A methionine in a strand near the C-terminus marks one end of the site studied here on CcmA, a cell shape determination protein from Bacteria division WOR-3. The binder is a nanobody. Every structure and outcome below comes from model prediction, and none from experiment.

Target sequence: MNKDDKIDSVIGKSTTIHGDVKVNGSIKVDGKVEGNVTSKESALIGKESTVKGNISCRSAVVGGKVQGNINAQDVIEFQSGAEMYGDVVCKGLIVEKGVFFEGNCRMSQETKESNK

Starting nanobody: QVQLVESGGGLVQPGGSLRLSCAASGFTLSDAFSSWVRQAPGEGFEWVSSISRDGNTADGDSAKGRFTTSRDDAKNTLYLQMSNLQPEDTGVYYCATVIFGSGGLGGPSWGQGTQVTVSS

The predicted pose of the binder on its target:
Amino acid sequence: MNKDDKIDSVIGKSTTIHGDVKVNGSIKVDGKVEGNVTSKESALIGKESTVKGNISCRSAVVGGKVQGNINAQDVIEFQSGAEMYGDVVCKGLIVEKGVFFEGNCRMSQETKESNK
Amino acid sequence: QVQLVESGGGLVQPGGSLRLSCAASGFTLSDAFSSWVRQAPGEGFEWVSSISRDGNTADGDSAKGRFTTSRDDAKNTLYLQMSNLQPEDTGVYYCATVIFGSGGLGGPSWGQGTQVTVSS
């Protein structure tokens, strides 16, 4: 069964984490994380949440504040009201109106095998 | 003043082809990260393809093998060449650019869109 749309972990609104978070599935952050967030699937950053650190994921939906870099394998979506301070790496980028973004975007590259 | 104008949409039969254009003014496209995004009626936005400042492209799953994104720097215009169109490709197609690196407001410039309808 496909589990990549199912949220495996939720960091609640009143929670602050100092340290790195690693989830094999998708994660919803509604609180604060001061450290890196790594998800093998989706990272959902809620409207009232803050992440101070880097995010690595397959895809991200950002409604809150991120201070650091986001490295996504596929798509990043920034929803209205989001604030991004840092660089992003992705294949696709969706940015709604009303998003504050200060940083650069670079396209993720497919790693080639040595057999040319 | 930044402006993006999409054109080239229309009504086509399944299996048909269209070339969409996005003419940019007020900035240089090779300084921006540009995307084609579409929206079907009643749906959210779907990423179609992107082209980086350096000219590298990436395609979404729905576009792979059928659509080609390119940029003509001399005309400051993005293109989306669509082939083998199917009814599922129906929607409004937008070109969106993000110019990063300056302080203050980021955020997209979006065109008004061009309608693509695939119907027998």

Numbering is sequential along each chain, and residues are the binder's unless assigned to the target. That methionine, target Met107, is met by Phe33, Ser52 and Ala58. Phe33 also rests on target Leu93 and Cys105. Framework Trp47 covers target Val75, Lys91 and Gly92, while Val98, Pro108 and Trp110 gather around target Val95. Each variant is built on the baseline, the best design so far.

Applied to the starting design, Ser102→Asp in CDR3 is predicted to favor binding. Neither side chain keeps a steady contact with the target, so the contacts do not explain the gain. Asp102 is carried forward.

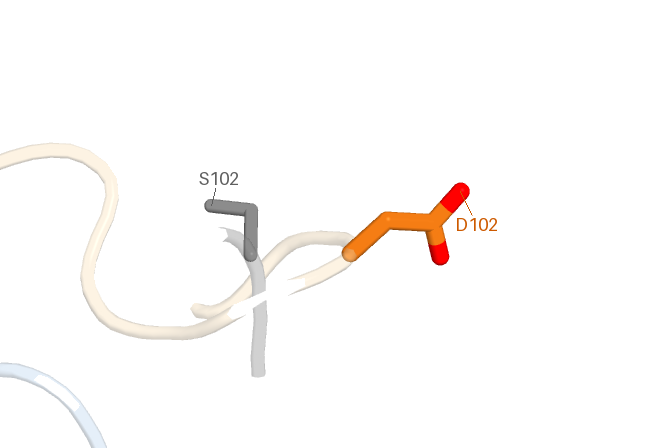
Ser102→Asp, with no target residue near enough to draw; close-ups show the old side chain in gray, the new in orange and target residues in blue. In every panel, a dashed line is a polar contact in that particular model; the text goes by what most predictions agree on, which may be fewer bonds.

When Ser52→Met is modelled in CDR2, the complex is strongly destabilized, and the nanobody has no reliable placement. Serine sits against target Met107, where the much longer methionine may lack room. Ser52 stays.

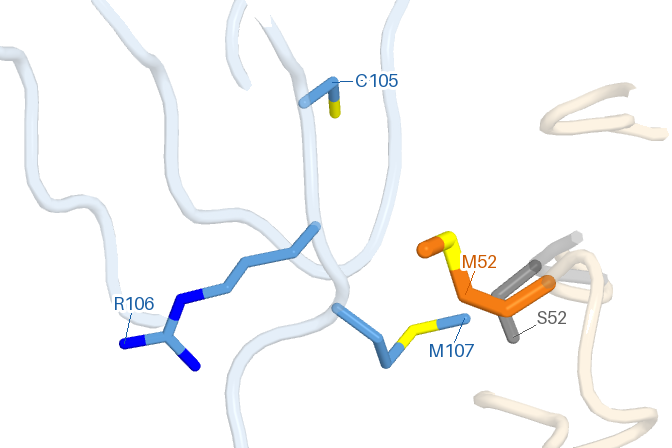
Ser52→Met beside target Cys105, Arg106 and Met107.

The variant with Ser35→Leu in CDR1 and Ser52→Val is a far weaker binder by prediction, and its binding mode is uncertain. In the baseline, Ser35 grazes target Leu93 and Ser52 meets target Met107. Both substitutions trade a hydroxyl for nonpolar bulk, and either could be responsible. Neither is kept.

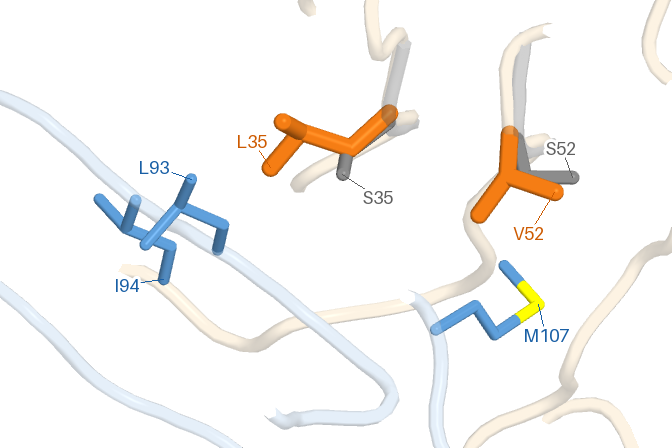
Ser35→Leu and Ser52→Val laid onto the earlier pose, with target Leu93, Ile94 and Met107.

Together, Phe33→Leu in CDR1 and Gly103→His in CDR3 are predicted to disfavor binding heavily, leaving no dependable complex. The Phe33 ring spans target Leu93, Cys105 and Met107, a nonpolar patch that leucine might cover less fully. Gly103 only brushes target Glu102, but histidine could restrict the loop. The baseline stands.

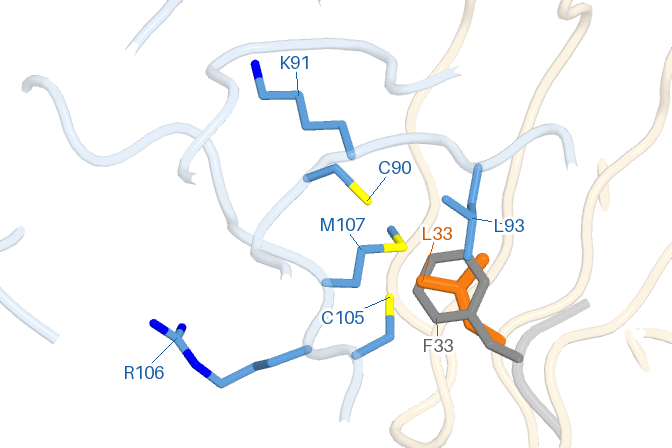
Phe33→Leu among target Cys90, Lys91, Leu93, Cys105, Arg106 and Met107.

With Ser50→Asp in CDR2 and Gly103→Asp, the modelled complex is greatly destabilized and its arrangement unresolved. Ser50 hydrogen-bonds to the backbone of target Lys91, and a carboxylate there could be costly to bury, even near a lysine. Asp103 would bring like charge toward target Glu102. Both explanations are plausible, and the pair is dropped.

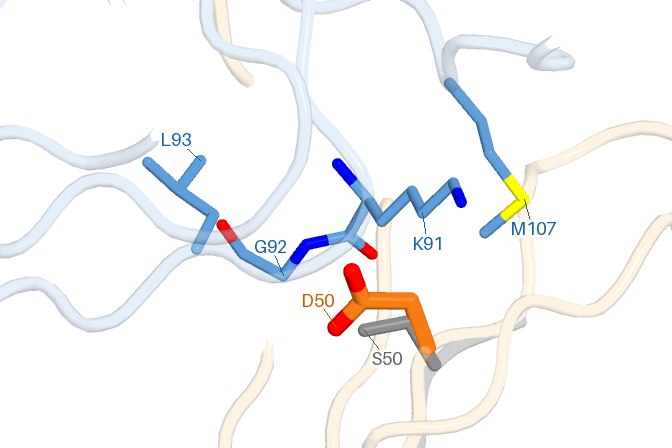
Ser50→Asp laid onto the earlier pose, with target Lys91, Gly92, Leu93 and Met107.

The variant carrying Asn56→Ile in CDR2 and Pro108→Leu in CDR3 is computed to be a weaker binder. Ile56 still only skims target Met107 and loses asparagine's faint contact with target Gln109. Leu108 extends proline's contact with target Val95 to target Val99 and Phe101, but Val98 loses its own hold on that Val95. The leucine may gain ground at a neighbor's expense. Neither substitution is retained.

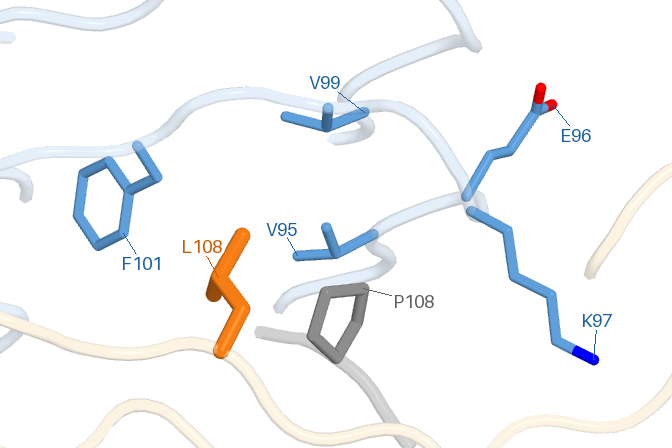
Pro108→Leu near target Val95, Glu96, Lys97, Val99 and Phe101.

Combining Phe33→Pro with Leu105→Asn in CDR3 sharply disfavors predicted binding, and no trustworthy placement emerges. Proline removes the aromatic ring and constrains the CDR1 backbone. In the baseline, Leu105 lies against target Phe101 and shares a backbone hydrogen bond with it. Asparagine could in principle keep that bond, but is a poor partner for the ring. The baseline is unchanged.

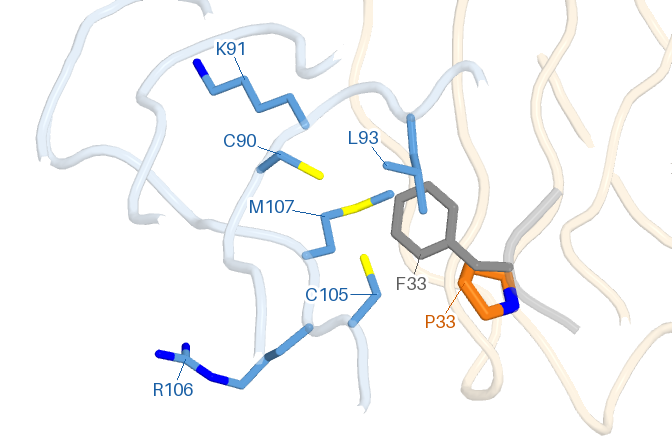
Phe33→Pro laid onto the earlier pose, with target Cys90, Lys91, Leu93, Cys105, Arg106 and Met107.

When Ile51→Phe in CDR2 and Pro108→Ala are modelled, the complex is severely destabilized and cannot be positioned with confidence. Ile51 has only marginal contact with target Met107, so a ring there may act by disturbing the nanobody's own packing. Alanine offers target Val95 less surface than proline and loosens the loop. Both are discarded.

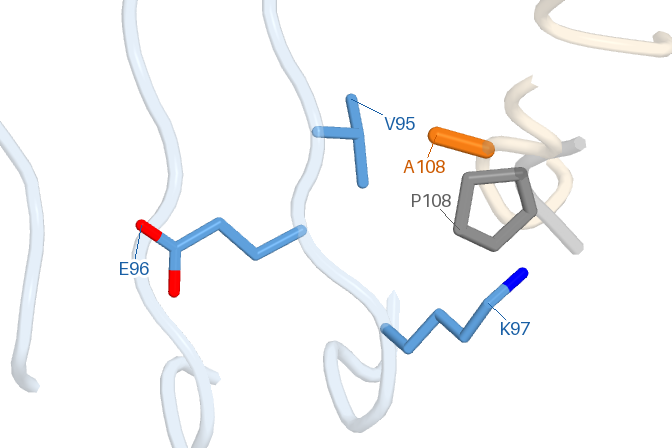
Pro108→Ala laid onto the earlier pose, with target Val95, Glu96 and Lys97.

The Phe33→Leu, Leu105→Ile variant is expected to bind far more weakly, again without a settled binding mode. Both positions stay hydrophobic, so shape may matter here. Leucine lacks the flat face that Phe33 presents to target Leu93, Cys105 and Met107, and isoleucine branches next to the backbone that bonds to target Phe101. Neither is isolated, and neither is kept.

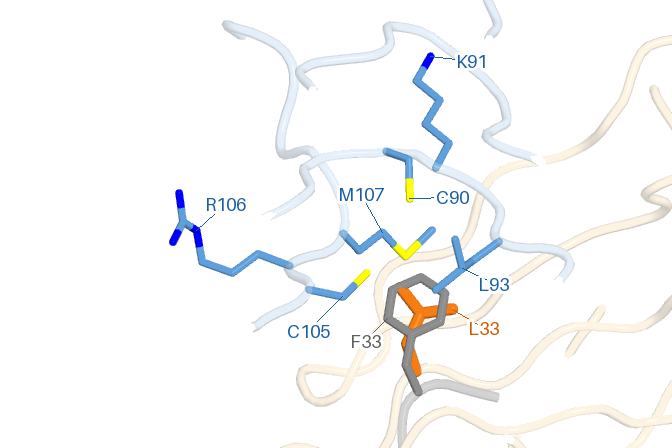
Phe33→Leu and the surrounding target Cys90, Lys91, Leu93, Cys105, Arg106 and Met107.

Applied to the baseline, Thr57→Leu in CDR2 with Leu105→Ala is predicted to disfavor binding. Position 57 remains at the fringe of target Met107. Ala105 loses both the packing and the backbone bond with target Phe101, and merely brushes that residue and target Gly103 and Asn104. New contacts from Trp47 to target Ile94 and from Val98 to target Phe101 apparently do not compensate. The pair is set aside.

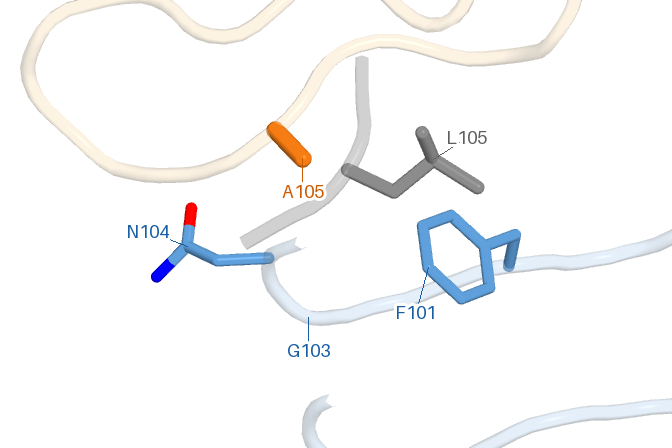
Leu105→Ala, with the old binder laid onto the new pose, beside target Phe101, Gly103 and Asn104.

When Ser52→Thr and the CDR3 substitution Val98→Trp are modelled, the complex is stabilized. Threonine keeps both the hydroxyl and the contact with target Met107. Valine touched target Leu93 and Val95, and the broad indole adds Ile94 between them. Trp47 also gains target Ile94, and Trp110 reaches target Lys97. Fuller coverage of this hydrophobic strand is a likely reason, though the two substitutions are not tested apart. Both join Asp102 in the baseline.

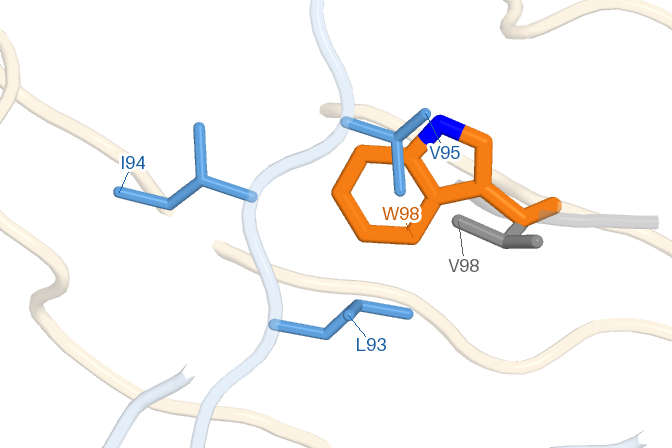
Val98→Trp against target Leu93, Ile94 and Val95.

The Asn56→Ile, Pro108→Asn variant is a much weaker binder in the model. Position 56 stays in glancing contact with target Met107. Proline now rests on target Val95 and Glu96, whereas asparagine touches Val95 and hydrogen-bonds to its backbone. Trp110 loses target Lys97. These modest changes do not readily explain so large a drop. The baseline holds.

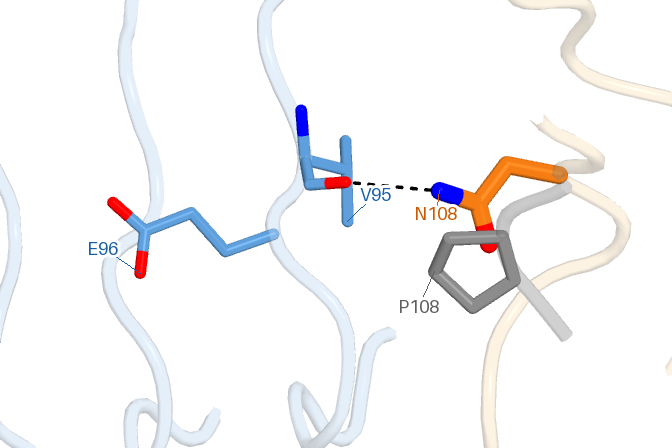
Pro108→Asn next to target Val95 and Glu96.

Gly106→Ser in CDR3, applied with Pro108→Asn, is predicted to favor binding. Position 106 has no lasting target contact before or after. Asn108 gives up proline's packing and hydrogen-bonds to the backbone of target Glu96, while Ser50 loses its bond to target Lys91. The previous variant also carries Asn108, so its effect has to be read in context: Ser106 may help shape the loop, Ile56 may be harmful, or both. Ser106 and Asn108 are carried forward.

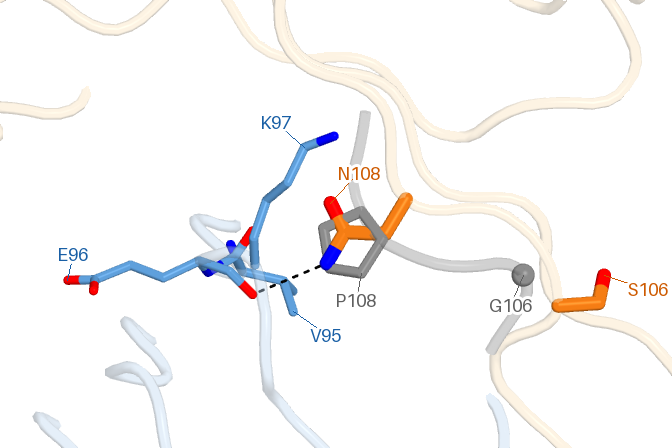
Gly106→Ser and Pro108→Asn, with target Val95, Glu96 and Lys97.

With Phe33→Arg and Ser50→Asn, the computed complex is destabilized. Arg33 keeps contact with target Met107, bonds to the backbone of target Cys105 and forms a salt bridge with target Glu110, but gives up the packing on target Leu93 and Cys105. Asn50 bonds to the backbone of target Lys91, which serine now only grazes.

Elsewhere, Thr52 moves to target Gln109 and Glu110, and Arg53 reaches target Lys116. Thr52 and Ala58 both leave target Met107, and Ser35 loses the backbone bond it has acquired with target Leu93. Exposed polar contacts seem a poor exchange for the nonpolar center, and the variant is dropped.

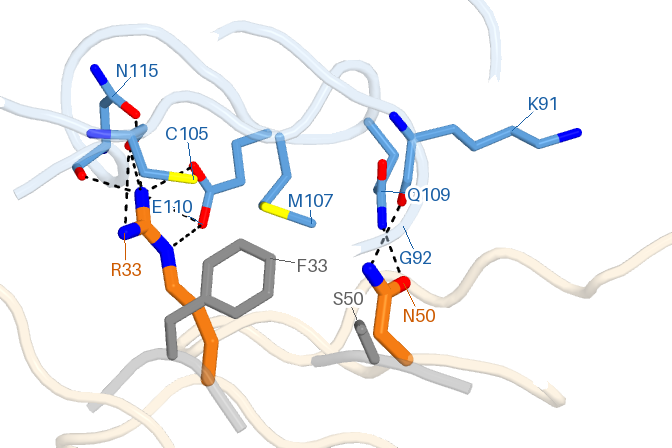
Phe33→Arg and Ser50→Asn, with target Lys91, Gly92, Cys105, Met107, Gln109, Glu110 and Asn115.

The Thr57→Asp variant is predicted to be a far weaker binder. Threonine just reaches target Met107, while aspartate makes no steady contact and the whole nanobody shifts. Phe33 loses target Leu93 and Cys105, and framework Phe45 loses target Ile94. A peripheral substitution thus disturbs the center, perhaps through its charge or by altering CDR2. Thr57 stays.

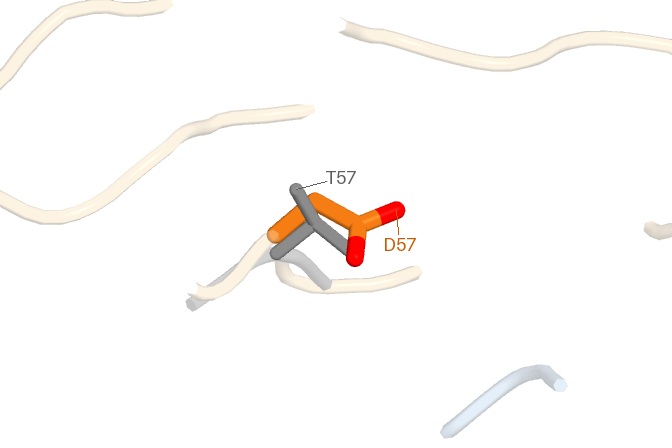
Thr57→Asp, with the old binder laid onto the new pose and no target residue near enough to draw.

Applied to the baseline, Gly101→Asn in CDR3 is roughly neutral for predicted binding. Both residues make only slight contact with target Asn104, which suggests room for the amide but little for it to gain. Gly101 is retained.

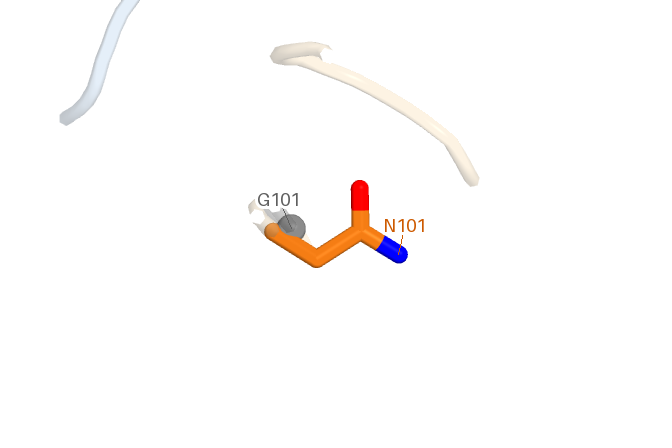
Gly101→Asn, with no target residue close enough to show.

When Ser35→Trp and Leu105→Ile are modelled, the complex is strongly destabilized and lacks a credible arrangement. Tryptophan removes the hydroxyl that bonds to the backbone of target Leu93 and probably crowds that spot. Isoleucine again changes the branching opposite target Phe101. Their effects cannot be separated, and neither is kept.

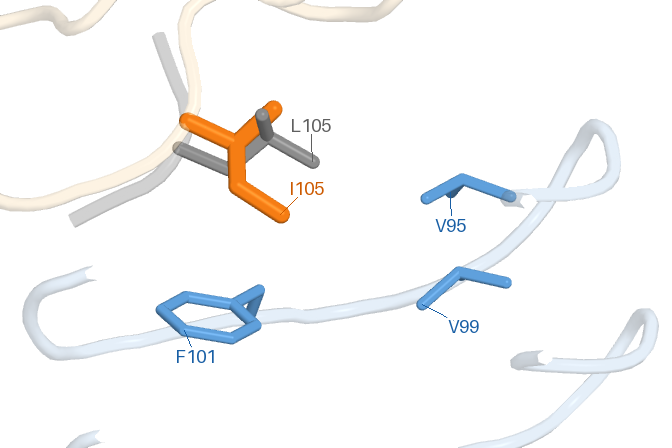
Leu105→Ile near target Val95, Val99 and Phe101.

The best design overall carries Ser52→Thr, Val98→Trp, Ser102→Asp, Gly106→Ser and Pro108→Asn. It is predicted to bind far better than the start, with a confidently modelled interface.

Final nanobody: QVQLVESGGGLVQPGGSLRLSCAASGFTLSDAFSSWVRQAPGEGFEWVSSITRDGNTADGDSAKGRFTTSRDDAKNTLYLQMSNLQPEDTGVYYCATWIFGDGGLSGNSWGQGTQVTVSS

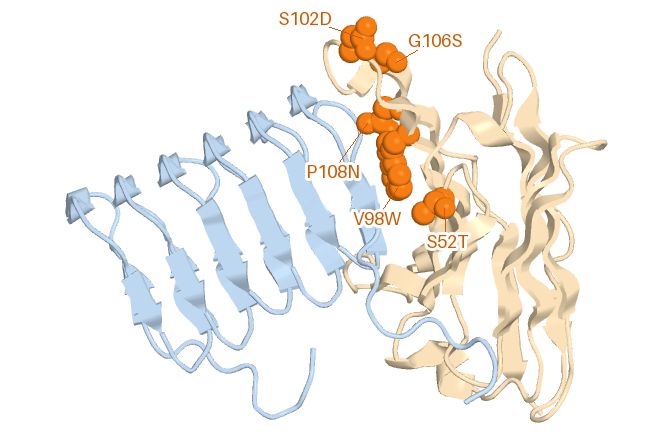
The final complex, with the target pale blue, the binder pale orange and side chains that differ from the start as orange spheres.

The predictions favor broad nonpolar coverage of target Leu93, Ile94 and Val95 and the neighboring Phe101, Cys105 and Met107. Aromatic side chains supply most of it. Phe33 bridges target Leu93, Cys105 and Met107, Trp98 lies along the hydrophobic strand, and Phe100 meets target Leu93, Phe101, Asn104 and Cys105. Framework Val37, Phe45, Trp47 and Trp110 converge on target Ile94, and Leu105 covers target Phe101. Every variant replacing Phe33 or Leu105 fares worse, although each includes a second substitution.

The preferred polar contacts are to the target's backbone: Ser35 to Leu93, Trp98 and Trp110 to Val95, Asn108 to Glu96, and the main chain of Leu105 to Phe101. Asn108 is favored only in the company of Ser106 and Asn56. Small side chains suit positions 35, 50 and 52, and Asp102 helps without a steady contact.

The clearest things to avoid, each tested alone, are methionine at 52 and aspartate at 57. Paired substitutions also argue against bulk at 35, isoleucine at 56, replacing Gly103, and trading central packing for an outlying salt bridge. Like charges remain close in two places, Asp61 near target Asp74 and Lys64 near target Lys91, and whether relieving them would improve predicted binding is untested.